The target was the group I intron-associated PD-(D/E)XK endonuclease from Caldifermentibacillus hisashii.

Target sequence: MANEAITKGRHAELIAITALLANGWTVMEPTAPDVYDLGITRPGSTEFRRVQVKMARLRHKDGTDWVVVNGTRNNGEYYGTDEIDYFIGVHDGVAYMFKNRGLSEYWCKPSELDERWTRLDASITNLSEAI

Starting minibinder sequence: MKYKIESVKVSVTDKDGNEKRARASDSRVNNDKDRVEFDIEIDQDKDGDYDERNRVRAKADKEIIEVELDIDAYKMSAEVTLEKI

The two are predicted to dock like this:
């Protein structure tokens, strides 16, 4: 059986890849491990964007729940905006994309996810309906 | 030499020059590593919720420590007052 942490991390990356594809992005993965998990471009653009995928965590603070995406490496160092352009936080199987701003953590109430971060609908359900 | 934190004062300004409401939290000293650590929590859009956060680490080698950070989103400063114990 695969290591649970590795499997969960890869699962989040596959969710992000699927969501990005459904939203018209071209998605690339580094052949060897790199500072970013994914590279993305849009049709008609030569701009390459670097993406880090994170499993979001639920935390309780100040009487309410928060979805939290950690913007740091395992050693606690920030991802620089010259290294990573976007984060994708995966929460409850859904990918939410937002710009790297050089911060340690990004906090969002669950009820505000669609307003504050960009939800990447996979459209897999819509494709299934067509079949 | 052992320290404890007496106070942490923080100031956060966005790149347009607007002051942001901010506070320090989770402040601690690791005396084995001569290090003070704290979060700067930021209310990005003035809704009363602290929805952004930066962890700061600095050397705890004197009683008043000043930290300045200039990151893409913000200029931040902190003044840490340590008390020798």
């Amino acid at each position: 059986m695969a290591n649970e942490a590795i499997t969960k991390g890869r699962h989040a990356e596959l969710i992000a890849i699927t969501a990005l594809l459904a939203n018209g992005w071209t998605v690339m993965e580094p052949t060897a491990p790199d500072v970013y998990d994914l590279g993305i471009t849009r049709p008609g653009s030569t701009e390459f964007r670097r993406v880090q995928v994170k499993m979001a965590r639920l935390r309780h603070k100040d009487g309410t729940d928060w979805v939290v995406v950690n913007g740091t490496r395992n050693n606690g160092e920030y991802y620089g905006t010259d290294e990573i352009d976007y984060f994708i936080g995966v929460h409850d199987g859904v990918a939410y994309m937002f710009k790297n701003r050089g911060l340690s953590e990004y906090w969002c109430k669950p009820s505000e996810l669609d307003e504050r971060w960009t939800r990447l609908d996979a459209s897999i359900t819509n494709l299934s309906e067509a079949i | 030499m052992k320290y404890k934190i007496e106070s942490v004062k923080v100031s956060v300004t966005d790149k347009d020059g607007n002051e942001k409401r901010a506070r320090a939290s989770d402040s601690r000293v690791n005396n084995d590593k001569d290090r003070v650590e704290f979060d700067i929590e930021i209310d990005q859009d003035k809704d009363g919720d602290y929805d952004e956060r930066n962890r700061v680490r600095a050397k705890a080698d004197k009683e008043i420590i000043e930290v300045e950070l200039d990151i893409d989103a913000y200029k931040m400063s902190a003044e840490v007052t340590l008390e020798k114990i």

All complexes described here were modelled, and the binding outcomes drawn from them are predictions rather than measurements.

## Candidate 1

The first substitution was D to F at position 49, in a binder loop. The starting design, which served as the initial reference, had no reliable placement on the target, so D49 had no assignable contacts. The candidate was expected to be a weaker binder. It could not be placed either, leaving the cause unknown.

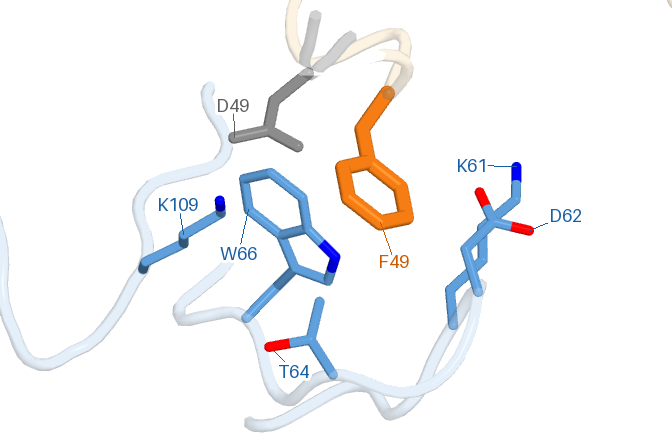
D to F at position 49, with the old side chain in gray, the new one in orange and target residues, including W66 and K109, in blue. Dashes in these pictures mark polar contacts in a single prediction; the text follows the consensus of the predictions, so the two can differ.

## Candidate 2

In the binder's seventh strand, Y to M at position 74 replaced an aromatic residue with no established partners. The modelled interaction got weaker. Without a dependable pose, the loss could not be traced to any contact.

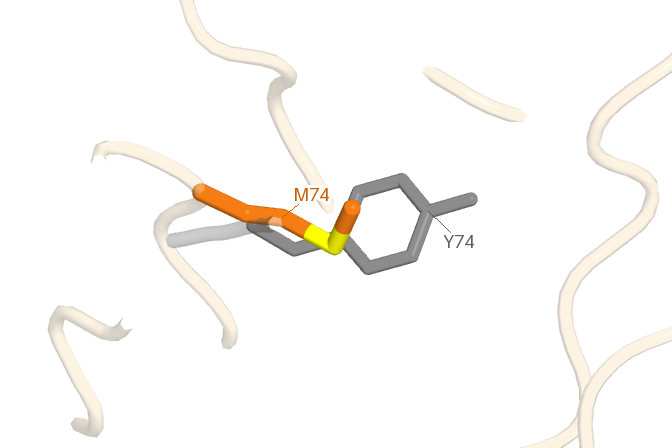
Y to M at position 74, with the old binder laid onto the new pose and no target residue near enough to draw.

## Candidate 3

D to N at position 72 neutralized a binder loop residue whose contacts were undefined. This was expected to hurt, and the binding geometry remained uncertain.

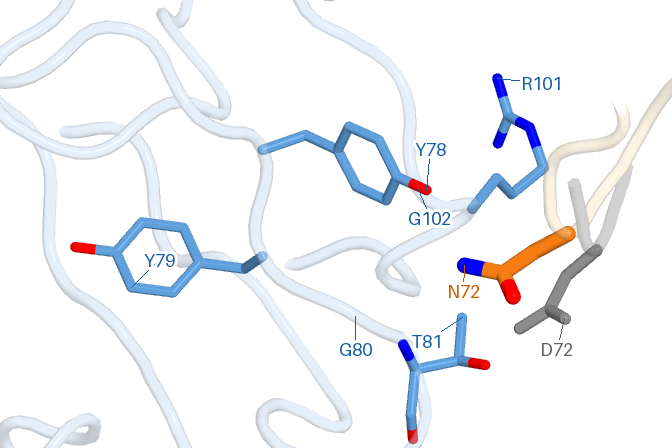
D to N at position 72, with target Y78, T81 and R101.

## Candidate 4

E to Y at position 52 put an aromatic ring on the binder's fifth strand, where the glutamate had no known partner. A weaker binder was predicted, again with no trustworthy complex to explain why.

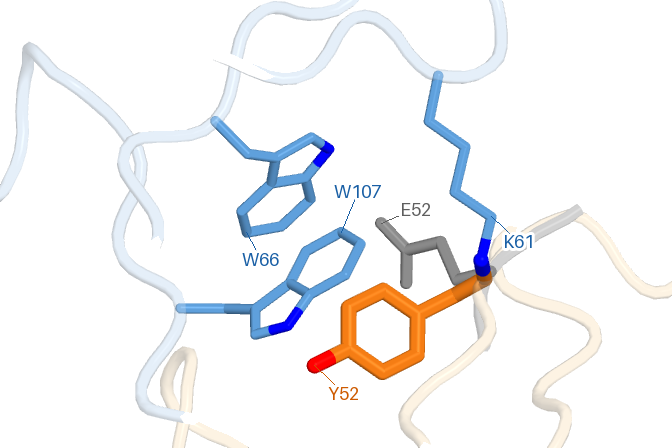
E to Y at position 52, with target K61, W66 and W107 and the old binder laid onto the new pose.

## Candidate 5

This candidate combined D to S at position 51, in the fifth strand, with A to N at position 73, in a loop. Neither original residue had assignable contacts. The pair was expected to hurt. The pose stayed unresolved, and the two effects could not be separated.

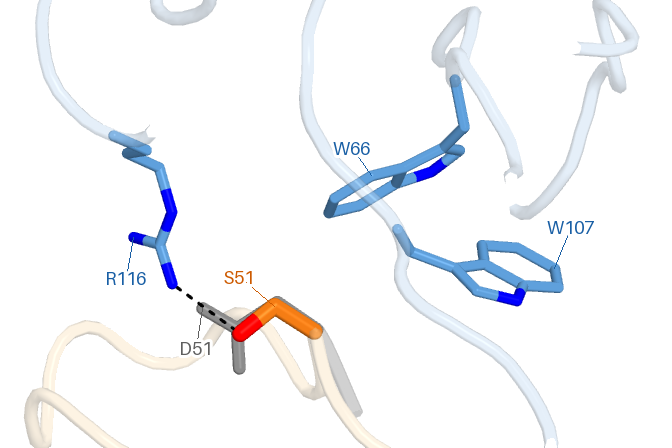
D to S at position 51, with target W66, W107 and R116.

## Candidate 6

E to N at position 52 exchanged the strand glutamate, still without defined contacts, for a shorter, neutral amide. The modelled interaction weakened, as it had with tyrosine, and no reliable pose emerged.

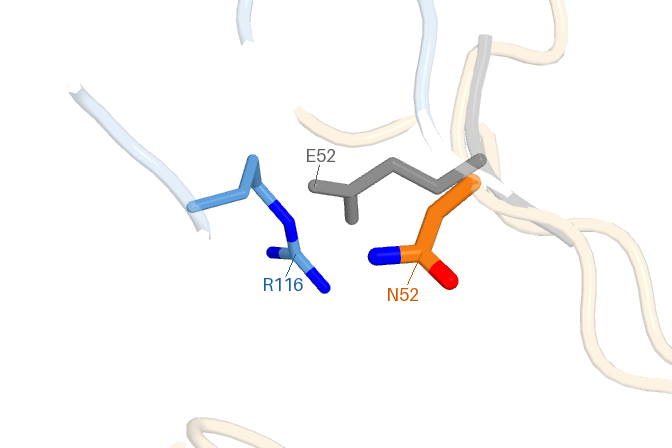
E to N at position 52, with target R116 and the old binder laid onto the new pose.

## Candidate 7

D to N at position 51 neutralized a fifth-strand aspartate that had no established partners. The candidate was expected to be a stronger binder and became the reference.

The binder now took up a defined position, with a main-chain hydrogen bond between its N51 and target W107, as occurs when strands pair. Because the two side chains are nearly the same size, the gain may have come from removing a negative charge beside the binder's acidic loop. Serine had also removed that charge, but only alongside a second substitution.

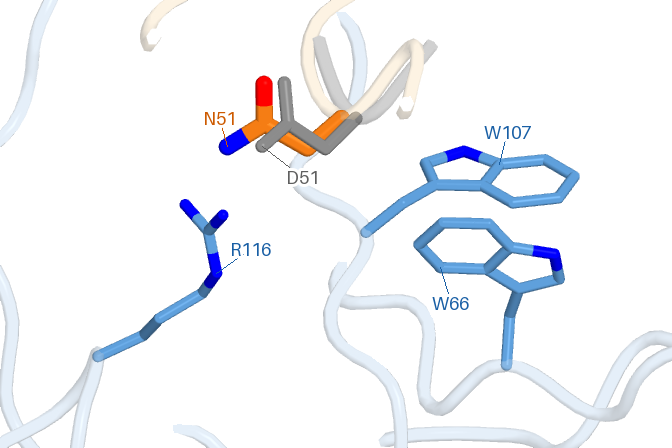
D to N at position 51, with target W66, W107 and R116.

## Candidate 8

The substitution was D to Y at position 49. In the reference, binder D49 rested against target W66 and formed a salt bridge with target K109, while lying near the like-charged target E112. The change was expected to hurt.

The tyrosine contacted target W66, K109, E112 and R116, hydrogen bonding to E112 and the K109 backbone, and binder Q44 met target R101. However, the K109 salt bridge was gone, and binder R53 lost its packing and salt bridge with target E105. The added contacts apparently did not repay the lost charge pairs.

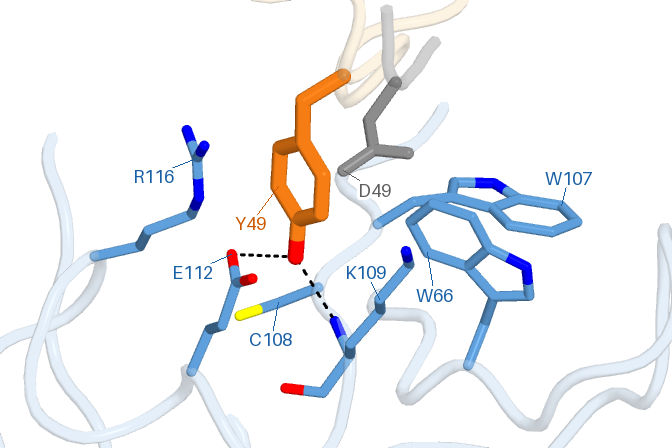
D to Y at position 49, with target W66, K109, E112 and R116.

## Candidate 9

E to R at position 41 reversed the charge of a fourth-strand residue that formed a salt bridge with target K61. The modelled interaction became far weaker, and the binder lost its defined placement. Turning attraction to the lysine into repulsion was the likely cause.

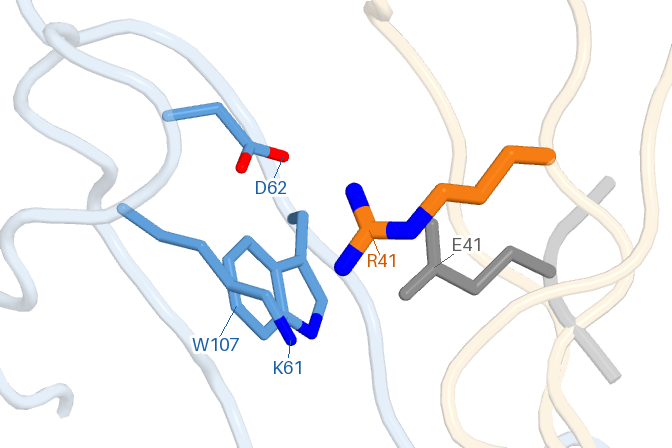
E to R at position 41, with target K61, D62 and W107.

## Candidate 10

R to P at position 53 was made together with A to M at position 73. Binder R53 had main-chain hydrogen bonds with target S104 and E105, packed against E105 and W107, and formed a salt bridge with E105, although it lay near the positive target K61. Binder A73 touched target R101.

A much weaker binder was expected, and no reliable pose remained. Proline lacks a backbone amide hydrogen and probably disrupted the strand pairing, though the bulkier methionine may also have contributed.

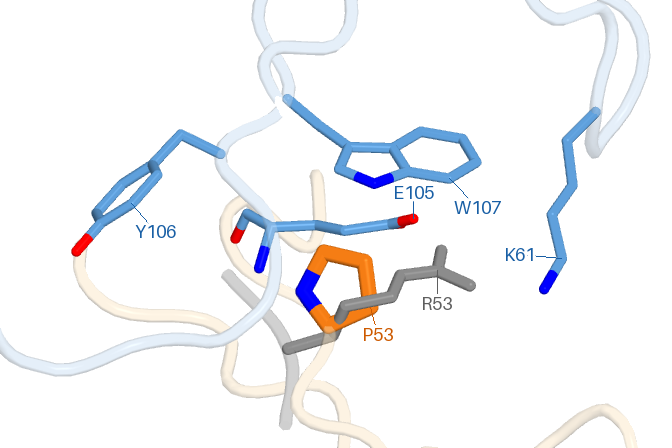
R to P at position 53, with target K61, E105 and W107 and the candidate laid onto the earlier pose.

## Candidate 11

I to T at position 71 altered a binder loop residue that lay against target Y78. This was expected to help, and the substitution was carried forward. The threonine made only light contact with Y78, so the contacts did not explain the gain. A smaller, polar side chain may simply have suited this loop better.

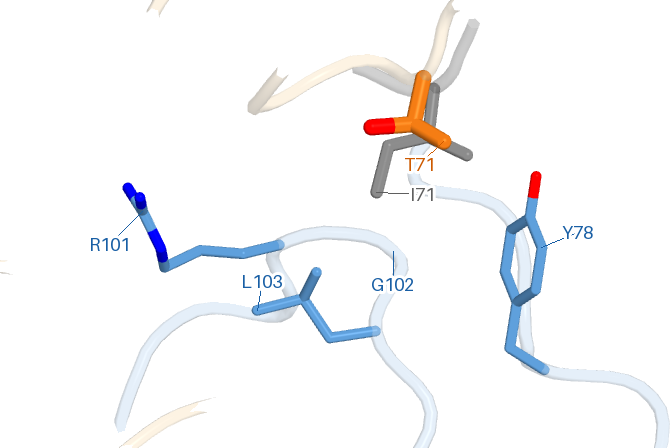
I to T at position 71, with target Y78, R101 and L103.

## Candidate 12

Two fifth-strand substitutions were combined, N to V at position 54 and K to P at position 59. Binder N54 contacted target L103 and hydrogen bonded to the backbone of target S104, whereas binder K59 had no persistent partner. The modelled interaction got stronger, and both substitutions entered the reference.

V54 kept the L103 contact without the hydrogen bond, and P59 made no lasting contact. Valine favors strands and is a natural neighbor for leucine, which offers a plausible explanation, but neither substitution was tested alone.

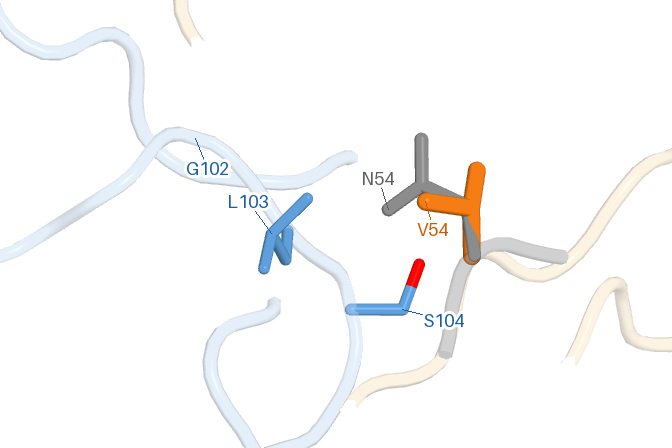
N to V at position 54, with target G102, L103 and S104.

## Candidate 13

N to D at position 51 restored the starting residue where the binder's main chain bonded to that of target W107. The candidate was expected to be a weaker binder.

D51 kept that bond, packed against W107 and even gained a salt bridge with target R116, but binder D47 now lay near the like-charged target E112. As with candidate 7, the result suggested that extra negative charge beside the acidic loop was unfavorable.

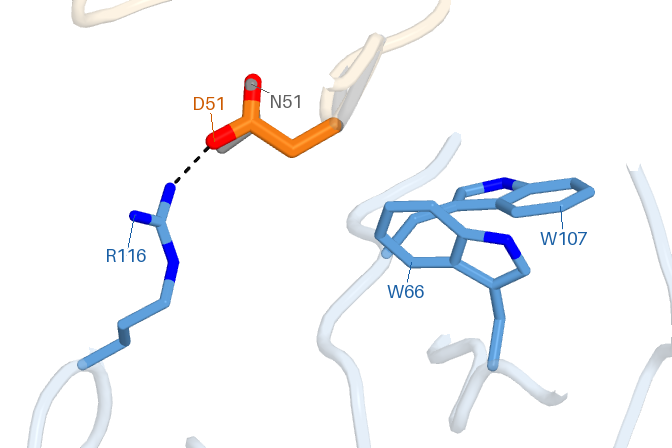
N to D at position 51, with target W66, W107 and R116.

## Candidate 14

D to K at position 61, in a loop, and E to K at position 83, in the seventh strand, reversed two binder charges that had no regular contact with the target. The modelled interaction was essentially unchanged, and the reference was retained. Neither lysine engaged the target, which probably explained the indifference.

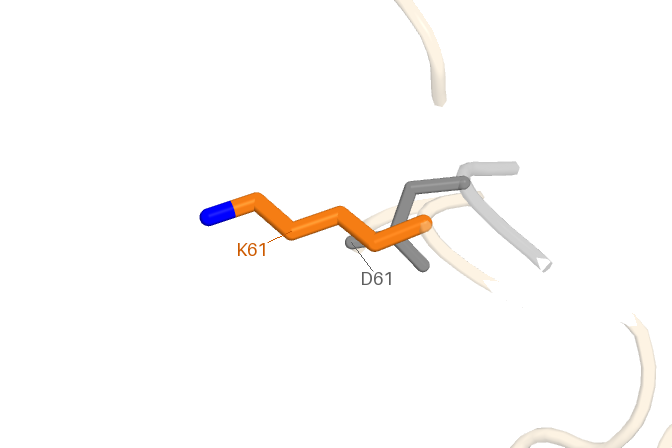
D to K at position 61, with no target residue near enough to draw.

## Candidate 15

This candidate carried E to V at position 52 and R to V at position 53. Binder E52 lay against target R101 and L103 and formed a salt bridge with R101. Binder R53 paired with the backbone of target S104 and E105 and leaned on W107, near the target's positive R59 and K61.

The pair was expected to hurt greatly, and the binder could no longer be placed reliably. Although valine suits strands, it probably could not replace the reach and charge of these side chains. Their individual shares were not resolved.

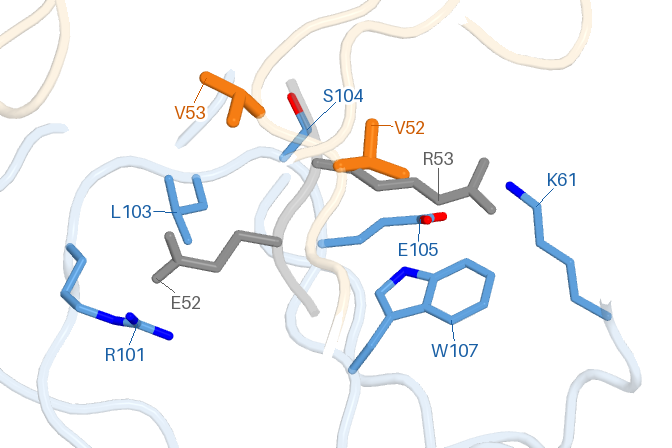
E to V at position 52 and R to V at position 53, with target R101, L103, E105 and W107.

## Candidate 16

S to I at position 27 accompanied D to A at position 72, both in binder loops. S27 had no consistent partner, while D72 touched and hydrogen bonded to target T81. Predicted binding stayed about the same, and neither substitution was kept.

I27 remained unengaged, and A72 still touched T81, suggesting that the hydrogen bond was dispensable. Target R116 exchanged its salt bridge with binder D47 for a hydrogen bond with binder Q44.

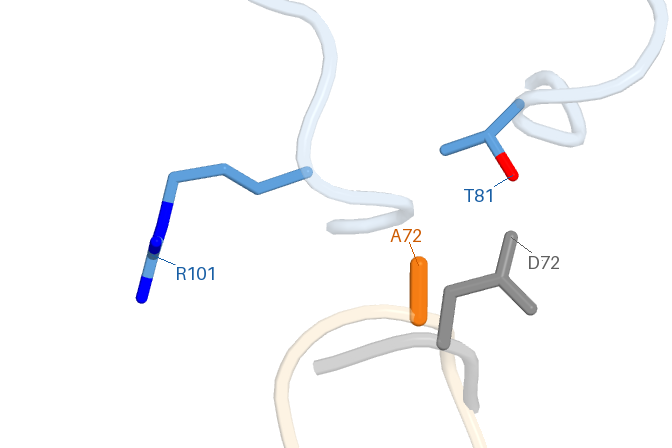
D to A at position 72, with target T81 and R101.

## Candidate 17

Q to A at position 44 and D to E at position 45 altered the binder's acidic loop. Q44 only grazed target R101 and R116, and D45 formed a salt bridge with R116. The modelled interaction got far weaker.

A44 had no stable contact, but E45 kept the salt bridge and packed against R116, and binder R55 gained a backbone hydrogen bond to target Y78. These contacts did not account for so large a loss. The loop may have been sensitive to side-chain length at either position.

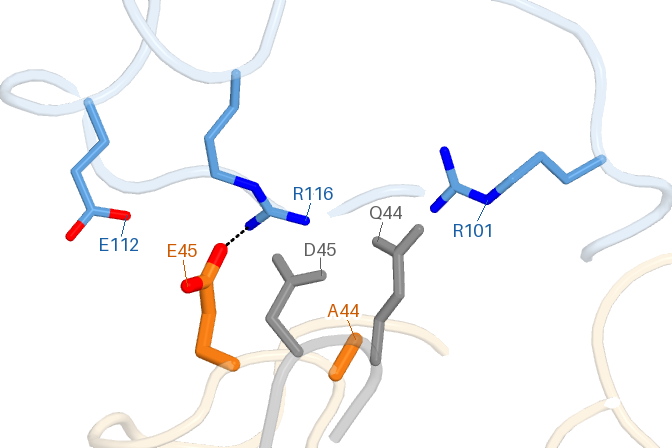
Q to A at position 44 and D to E at position 45, with target R101, E112 and R116.

## Candidate 18

D to W at position 45 was paired with Y to R at position 74. Binder D45 bridged to target R116, and binder Y74 hydrogen bonded to target R101 while resting on L103. The candidate was expected to be a far weaker binder and had no dependable pose. Losing the salt bridge, placing a positive charge beside R101, or both could have been responsible.

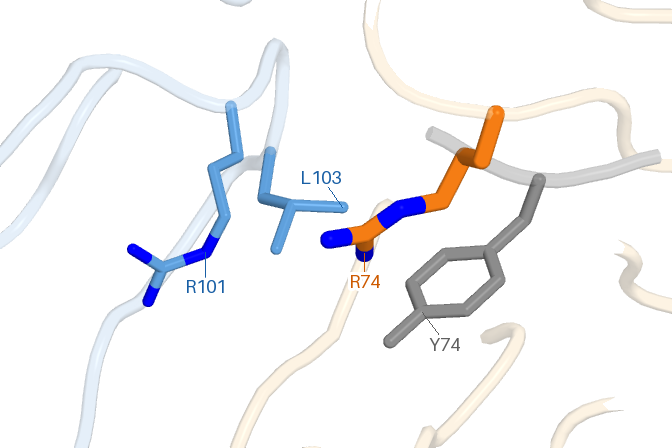
Y to R at position 74, with target R101 and L103.

## Candidate 19

E to Y at position 41 and D to M at position 49 replaced the binder's salt-bridge partners for target K61 and K109, respectively. D49 also lay against target W66, near E112. Together they were expected to hurt severely, and the pose became uncertain. Removing both charge pairs was the probable cause, consistent with the earlier single substitutions at these positions.

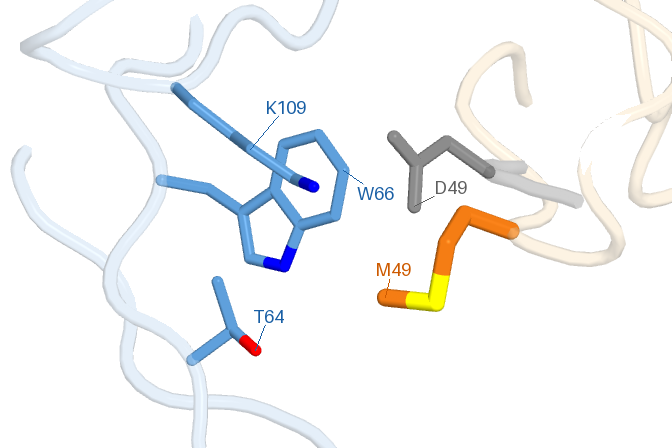
D to M at position 49, with target T64, W66 and K109.

## Final design and target preferences

Candidate 12 was the best design overall and was expected to be a far stronger binder than the start, with a confidently modelled interface. It carried D to N at position 51, N to V at position 54, K to P at position 59 and I to T at position 71.

Final sequence: MKYKIESVKVSVTDKDGNEKRARASDSRVNNDKDRVEFDIEIDQDKDGDYNERVRVRAPADKEIIEVELDTDAYKMSAEVTLEKI

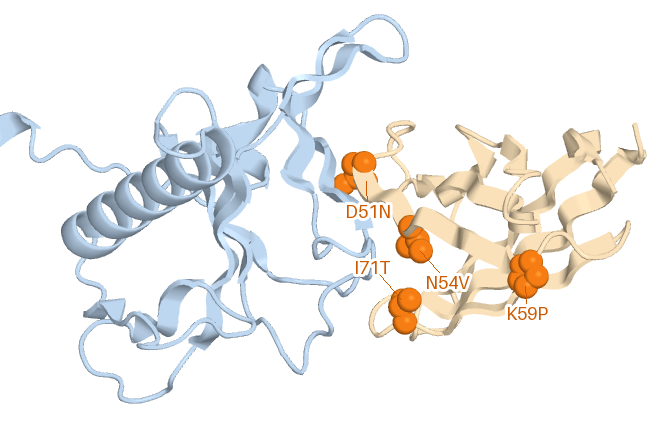
The final complex, with the target in pale blue, the binder in pale orange and side chains that differ from the start as orange spheres.

The predictions favored a binder strand, positions 51 to 55, hydrogen bonded through its backbone to target S104, E105 and W107. Along it, they preferred neutral asparagine to aspartate at 51, and the best design had glutamate at 52 for target R101, a long arginine at 53 against target W107, and valine at 54 against target L103. Nearby, binder T71, A73 and Y74 met target Y78, R101 and L103, with threonine preferred to isoleucine at 71.

Around this strand, the models favored acidic side chains facing the target's basic ones, with binder E41, D45 and D49 meeting target K61, R116 and K109, respectively. Binder positions 27, 61 and 83 appeared tolerant, and position 72 accepted alanine. The predictions argued against bulky or positive replacements for those three acids, even ones that added contacts. On the evidence of paired substitutions, they also disfavored proline within the pairing segment, valines at 52 and 53, arginine at 74, and altered side-chain lengths at 44 and 45.